# Residue replacements in an antibody Fv against bacterial arsenate reductase

Target, arsenate reductase: MTLYGLPTCSLCAAALKAFAAADIAVTFRDIRADPLTAEEWAPLIHEFGSTLIDRKSPAYRSLSAFLRESDTDAQLLANPVLMARPVITDGTRFTLGWDAPQQAAWGL

Starting Fv, with heavy (HC) and light (LC) chains each numbered sequentially: VH: EVQLAESGGGLVQPGGSLRLSCAASGFKFSRFPMHWVRQVTGNGLEWVSTISVEGGTQYSDSVKGRFTVSRENAKNALFLQINGLRAGDTAVYYCARDDGEDGTILDLWGRGTLVTVSS VL: DIQMTQSPSSLSASLGDRVTITCRASQTIGDDLNWYQQKPGKAPKLLIYGASGLFIGVPSRFSGSGSGTDFTLTISSLQPEDFATYYCQQNGRGTPLTFGQGTRLEIK

Structure prediction before any mutation:
Amino acid sequence: MTLYGLPTCSLCAAALKAFAAADIAVTFRDIRADPLTAEEWAPLIHEFGSTLIDRKSPAYRSLSAFLRESDTDAQLLANPVLMARPVITDGTRFTLGWDAPQQAAWGL
Amino acid sequence: EVQLAESGGGLVQPGGSLRLSCAASGFKFSRFPMHWVRQVTGNGLEWVSTISVEGGTQYSDSVKGRFTVSRENAKNALFLQINGLRAGDTAVYYCARDDGEDGTILDLWGRGTLVTVSS
Amino acid sequence: DIQMTQSPSSLSASLGDRVTITCRASQTIGDDLNWYQQKPGKAPKLLIYGASGLFIGVPSRFSGSGSGTDFTLTISSLQPEDFATYYCQQNGRGTPLTFGQGTRLEIK
């Protein structure tokens, strides 16, 4: 099971703490320090589409007009910090965010 | 294995020069703004310089005109050329990675390199 | 420039104590404040970002609070590894980055 996020993301930290308290193993993937390849992005983009982009983030507000009009894959390859967080998957189940429905999906 | 390592410190006379280096490993260096921060022995931290992902630079007033920050992304390297050194420049110099989205968050620091300016 | 003033400059405490360190900005900085821990001979380490965000991997006994000009770092139950110097840092809103002068926490 993998959590995609940032070490300076409060929802990512909350999720990791919850999994640790439940003794559920999860691998943290820092998407800025260890960027995803186009092949790694593909299943996430397939699952979430354009909702994978956090349009309310500072990173989105800083995008050039050209990149703001680009497709989701081009945006994430240019700046992975645009990804809404956390994204959690075991390869079959995918969740985005850390509200009650996402917590329940992982038995929390 | 995610780390920063400074080098190039040493003992110099007033008015002298040094070139500090910072080697990055284990992360995508080109995606991060980088900073130099110094610490006088037994005392507080002072910001020295910033270089953005695009290569834009900023300097503290105490070092403007004397220090030059640069980066070589292909080599995962950050540099600080320090000229016209004074006694007040004696410090441990750290390089630090900025993981902030808006503003500065220094989430990874090197071990530091000591610069001593003889009196 | 924005001056950051920490209190106290040093303090002694026993294992298990609740410790509170404060940081005051010379003008309002919203929640743009980070906390660092530094042990002798070592580099600083990030603890808290954005006044209250717990950096990934930092023990939950550390917490941050405050906004505007007055900020607090709290250690809820002091452990042996917590004896260190703590620094606050304002987050660079259009001014040079500045750090507090440090608070040295010693074993009693």

All structures and binding effects here are computed predictions, not laboratory measurements.

## HC Lys28Arg/Arg31Leu and LC Ile56Val

Do these replacements undermine the starting design, our first template?

Prediction: Yes, binding weakens, so the template stays.

HC Arg28 preserves lysine's contacts with target Ala33 and Pro35. HC Leu31 still reaches target Arg32 and Pro80 but cannot reproduce arginine's hydrogen bonds to the Leu77 and Ala78 backbone. The shorter LC Val56 loses target Leu16, Phe28 and a backbone hydrogen bond with Pro7. These losses may outweigh a new bond between the HC Asp99 backbone and target Thr8.

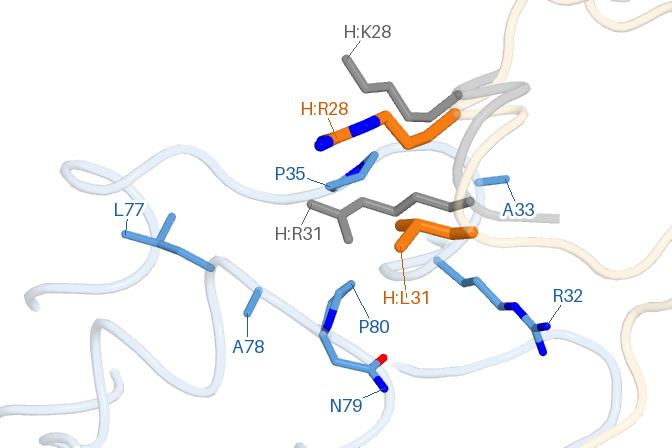
HC Arg31Leu/Lys28Arg near target Arg32, Ala33, Pro35 and Leu77 to Pro80, with old side chains gray, new ones orange and target residues blue. The close-ups each come from a single predicted structure, whose polar contacts are dashed; the description keeps to bonds found in a majority of the models.

## HC Phe32Lys/Asp99Leu

Is this candidate worth pursuing for binding?

Prediction: No, it binds far worse and is dropped.

In the template, HC Phe32 rests against target Arg32 and Ala33, while HC Asp99 forms a salt bridge with Arg32. The candidate has no reliable pose, but placing lysine beside that arginine while removing an acid could create repulsion.

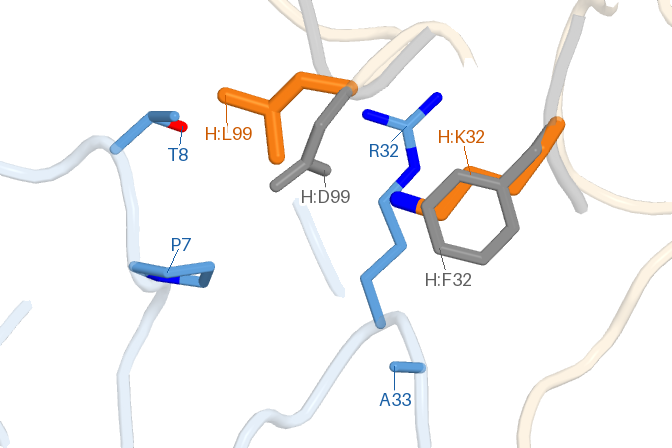
HC Asp99Leu/Phe32Lys, overlaid on the template's pose, near target Pro7, Thr8, Arg32 and Ala33.

## HC Arg31Tyr and LC Tyr49Ala/Phe55Trp

Do these replacements help the binder stick to the target?

Prediction: No, they make binding much worse, and the template stands.

LC Tyr49, a framework residue, hydrogen-bonds to the target backbone from Thr8 to Ser10, which alanine's side chain cannot do. Tryptophan may crowd the place of LC Phe55 against target Pro7 and Thr8, and HC 31 exchanges a flexible chain for a rigid ring. With the pose uncertain, no single cause emerges.

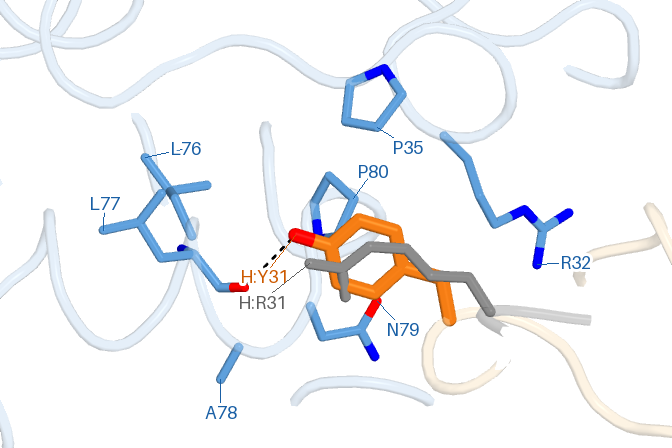
HC Arg31Tyr near target Arg32, Pro35 and Leu76 to Pro80.

## HC Arg31Pro/Asp102Gly and LC Ile56Thr

What is the verdict: tighter, looser or the same?

Prediction: Far looser, so none is kept.

No dependable complex emerges. Proline could distort CDR-H1 where its backbone bonds to target Arg32. Glycine removes the HC side chain lying against target Pro58, and threonine brings a hydroxyl to the greasy patch around target Leu16 and Phe28.

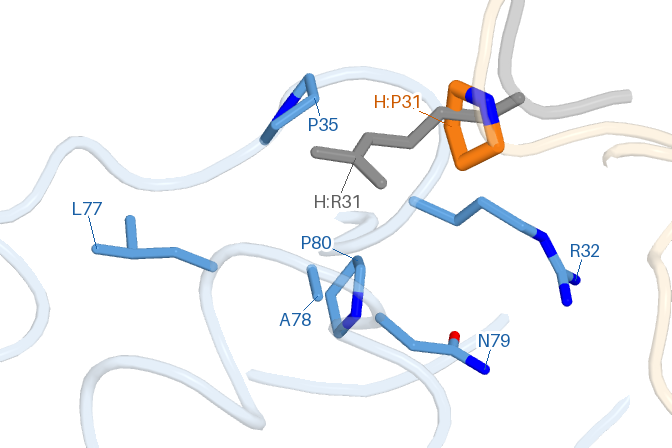
HC Arg31Pro near target Arg32, Pro35 and Leu77 to Pro80.

## LC Phe55Leu/Ile56Leu

Does this pair erode what the template does well?

Prediction: Yes, affinity falls, and the pair is discarded.

LC Leu55 keeps target Pro7 but loses the ring's contact with Thr8. LC Leu56 still meets target Pro7, Leu16 and Phe28, yet its backbone bond with Pro7 disappears. Shape therefore seems to matter in CDR-L2, beyond hydrophobicity alone.

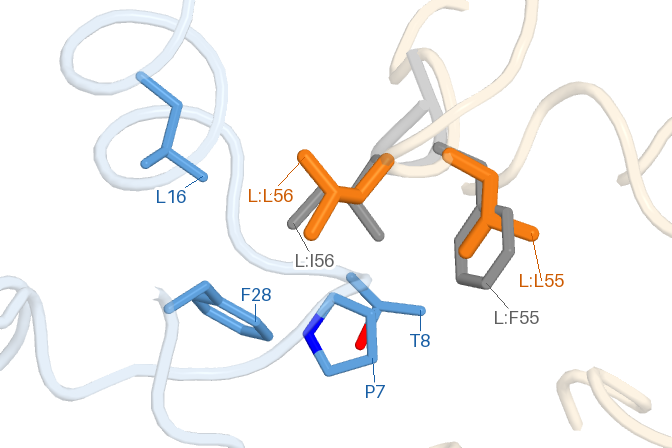
LC Ile56Leu/Phe55Leu near target Pro7, Thr8, Leu16 and Phe28.

## HC Lys28Ile/Phe32Tyr/Asp102Met

Does this candidate merit further work as a binder?

Prediction: No, it binds much more weakly and is set aside.

Branched isoleucine might disturb the backbone bond between HC 28 and target Ala33. Tyrosine adds a hydroxyl to the ring beside target Arg32, and methionine removes a charge near target Pro58. The candidate cannot be placed reliably, so these remain possibilities.

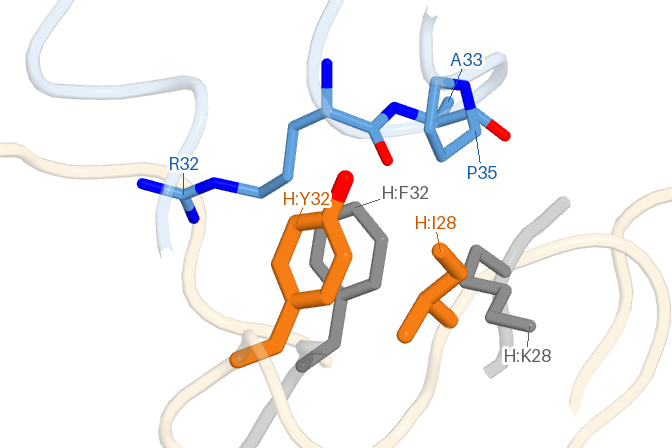
HC Phe32Tyr/Lys28Ile near target Arg32, Ala33 and Pro35.

## HC Lys28Tyr/Asp102Phe and LC Phe55Asp

Would these replacements strengthen the binder's hold?

Prediction: No, they weaken it greatly, and the template is unchanged.

Rings replace charged HC residues beside target Pro35 and Pro58, while an acid replaces the LC ring against target Pro7 and Thr8. Burying that charge could be costly, though there is no trustworthy pose to check.

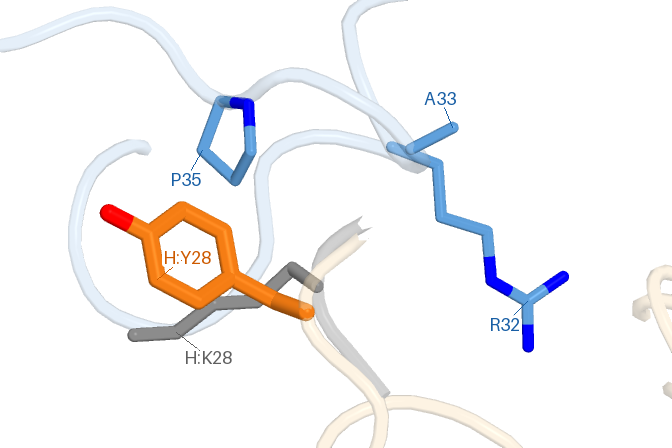
HC Lys28Tyr, overlaid on the template's pose, near target Arg32, Ala33 and Pro35.

## HC Phe32Trp and LC Tyr49Thr

Is binding tighter, looser or unchanged with this pair?

Prediction: Much looser, so the template remains.

Tryptophan may be too large for the place HC Phe32 occupies against target Arg32 and Ala33. Threonine retains a hydroxyl at LC 49 but has less reach toward target Thr8 to Ser10. The pose is unresolved, and neither replacement can be blamed alone.

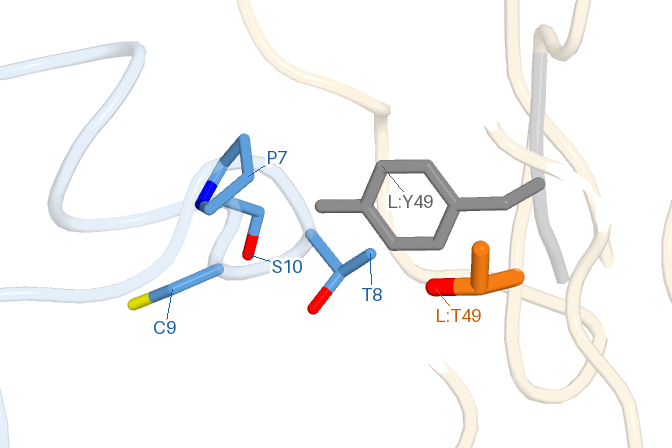
LC Tyr49Thr near target Pro7, Thr8, Cys9 and Ser10.

## HC Phe27His/Phe32Leu

Do these replacements compromise the template's grip?

Prediction: Yes, severely, and both are dropped.

Both template phenylalanines touch target Ala33, and HC Phe32 also meets Arg32. Histidine is more polar and leucine lacks a flat face, so they may support this CDR-H1 contact poorly. The model finds no convincing arrangement.

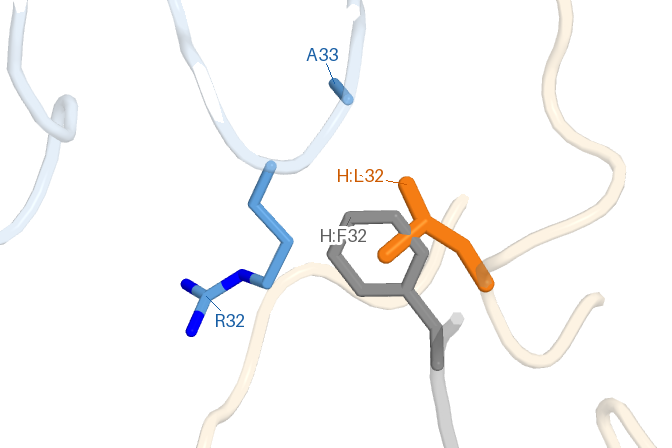
HC Phe32Leu near target Arg32 and Ala33.

## HC Phe27Leu and LC Tyr49Glu/Ile56Val

Is this combination worth taking forward?

Prediction: No, it binds far less well.

The replacements shrink the side chains facing target Ala33 and the Leu16 and Phe28 patch, and put an acid near the Thr8 to Ser10 backbone. LC Val56 has already appeared in a candidate predicted to be weaker, but without a settled pose its share is unclear.

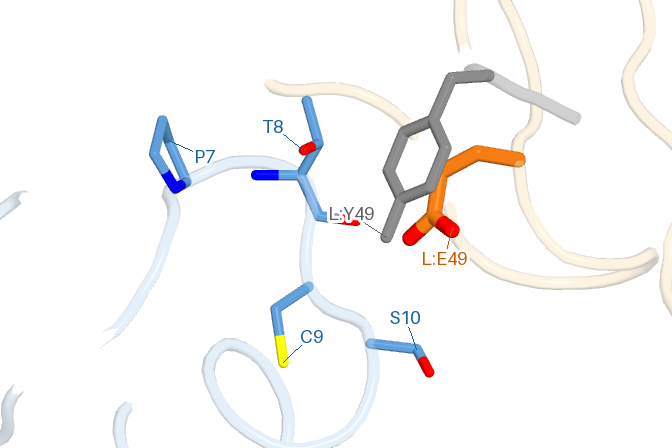
LC Tyr49Glu near target Pro7, Thr8, Cys9 and Ser10.

## HC Arg31Met/Asp99Gln

Does this pair make the binder stick better?

Prediction: Yes, binding improves, and this candidate becomes the template.

HC Met31 gives up the bonds to target Leu77 and Ala78, keeps Pro80 and the backbone bond to Arg32, and now also lies against Arg32. HC Gln99 forfeits the salt bridge with Arg32 but gains contact with target Pro7 and Thr8, and no longer sets a negative charge near Asp30. Better packing and less repulsion may explain the gain, which belongs to the pair.

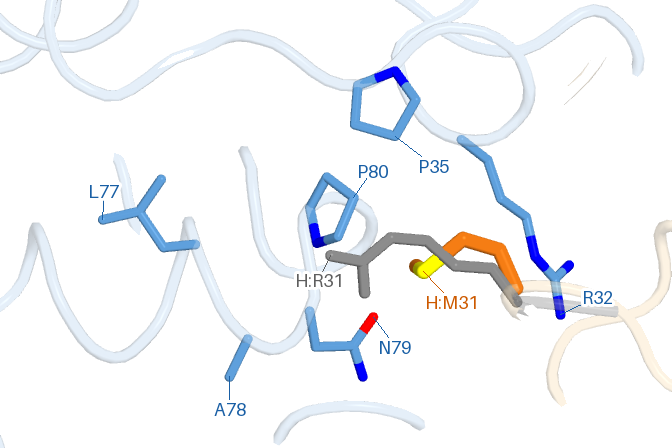
HC Arg31Met near target Arg32, Pro35 and Leu77 to Pro80.

## HC Asp102Glu and LC Tyr49Thr/Leu54Gln

What is the call on these: tighter, looser or level?

Prediction: Tighter, and all three enter the template.

The longer HC Glu102 keeps target Pro58 and reaches Arg61 for a salt bridge. LC Leu54 only grazed target Ala13, whereas Gln54 hydrogen-bonds to Lys17. Bonds also appear between the LC Val58 backbone and target Lys17, and between HC Gln99 and target Asp30. These gains plausibly offset LC Thr49, which loses tyrosine's bond to target Ser10 and only brushes Thr8. Tyrosine is thus dispensable in this setting.

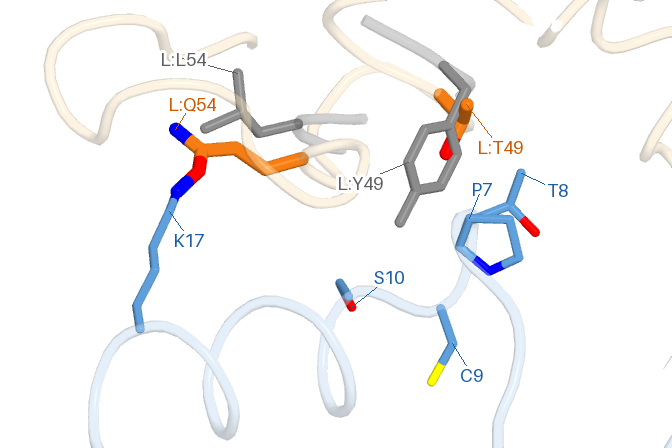
LC Tyr49Thr/Leu54Gln near target Pro7 to Ser10 and Lys17.

## HC Phe27Leu and LC Thr49Gly

Does this pair undercut the new template?

Prediction: Yes, binding is far weaker, and neither is kept.

HC Leu27 scarcely reaches target Ala33, and LC Gly49 makes no lasting contact. HC Lys28 also loses target Ala33 and Pro35, and HC Met31 no longer packs against Arg32. New contacts from HC Gln99 to target Arg32 and LC Ile56 to target Ala13 apparently cannot compensate. The pattern suggests that HC Phe27 braces CDR-H1, although glycine may contribute to the loss.

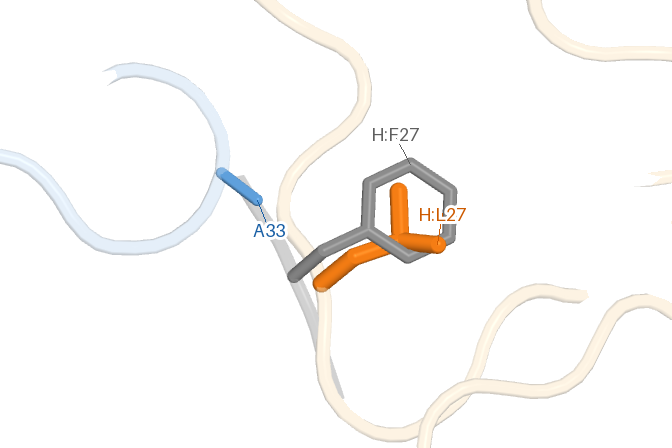
HC Phe27Leu near target Ala33.

## HC Lys28Trp/Met31Glu and LC Phe55Val

Is this candidate a promising route to better binding?

Prediction: No, it binds far worse, leaving the template in place.

Tryptophan adds bulk by target Pro35, and valine removes the ring against target Pro7 and Thr8. Glutamate might seem suited to target Arg32, but it displaces methionine's nonpolar surface there and at Pro80. No credible pose is available to separate these effects.

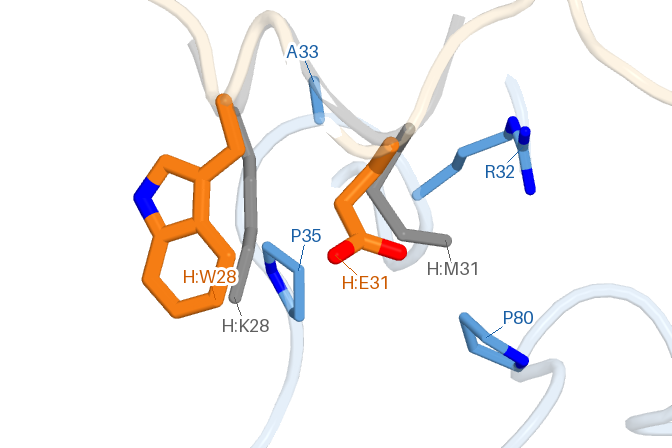
HC Lys28Trp/Met31Glu near target Arg32, Ala33, Pro35 and Pro80.

## HC Gln99Asp/Asp107Ala and LC Gly30Ser

Do these replacements improve the binder's hold on the target?

Prediction: Yes, binding strengthens, and all three are kept.

The contacts do not explain this. The restored HC Asp99 keeps its backbone bond to target Arg32 but loses glutamine's contacts with Pro7 and Thr8, and a like-charge approach replaces the bond to Asp30. HC Ala107 gives up a faint touch on target Pro7, and LC 30 has no stable contact before or after. Removing the acid at HC 107 might make the one at HC 99 easier to accommodate, but that is untested.

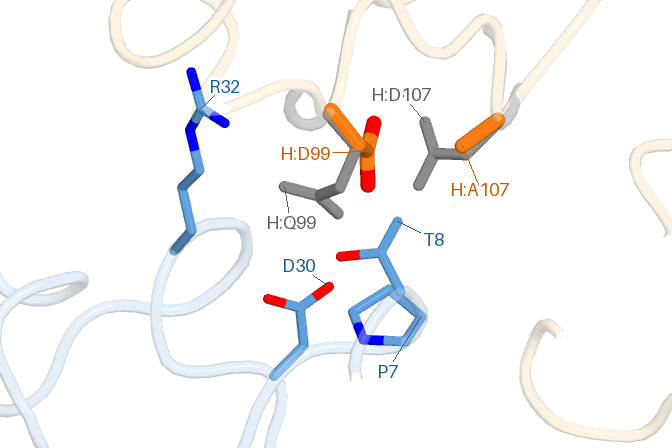
HC Gln99Asp/Asp107Ala near target Pro7, Thr8, Asp30 and Arg32.

## The resulting design

The best design overall carries HC Arg31Met/Asp102Glu/Asp107Ala and LC Gly30Ser/Tyr49Thr/Leu54Gln. It is predicted to bind far better than the start, with a confidently modelled interface.

Final sequence: VH: EVQLAESGGGLVQPGGSLRLSCAASGFKFSMFPMHWVRQVTGNGLEWVSTISVEGGTQYSDSVKGRFTVSRENAKNALFLQINGLRAGDTAVYYCARDDGEEGTILALWGRGTLVTVSS VL: DIQMTQSPSSLSASLGDRVTITCRASQTISDDLNWYQQKPGKAPKLLITGASGQFIGVPSRFSGSGSGTDFTLTISSLQPEDFATYYCQQNGRGTPLTFGQGTRLEIK

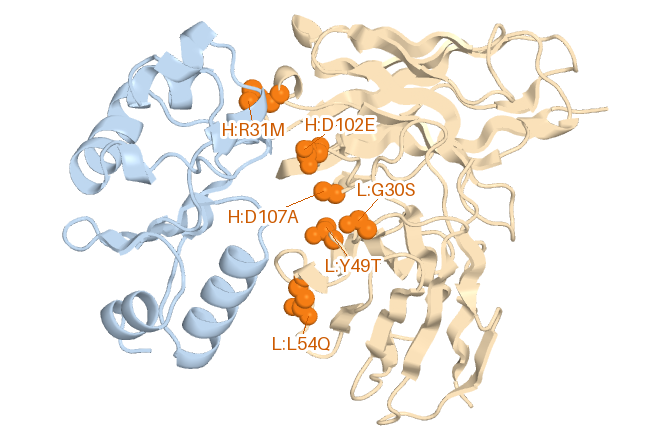
The final complex, with the target pale blue, the binder pale orange and side chains that differ from the start as orange spheres.

## What this target wants

Around target Arg32, Ala33, Pro35 and Pro80, the predictions favor phenylalanine at HC 27 and 32, lysine at HC 28 and flexible, nonpolar methionine at HC 31. Backbone bonds from HC 28, 31, 99 and 100 help carry this part of the interface, and HC 99 accepts aspartate or glutamine.

At target Pro7, Thr8, Leu16 and Phe28, they favor the hydrophobic shapes of LC Phe55 and Ile56, with HC Ile105 against Thr8. The target's basic residues suit polar partners with enough reach: HC Glu101 for Arg85, HC Glu102 for Arg61 and LC Gln54 for Lys17.

The predictions discourage resizing or charging the phenylalanines at HC 27, HC 32 and LC 55, replacing LC Ile56 even with close relatives, and putting rings or branched residues at HC 28. Because every candidate combines replacements, these preferences are inferences from combinations.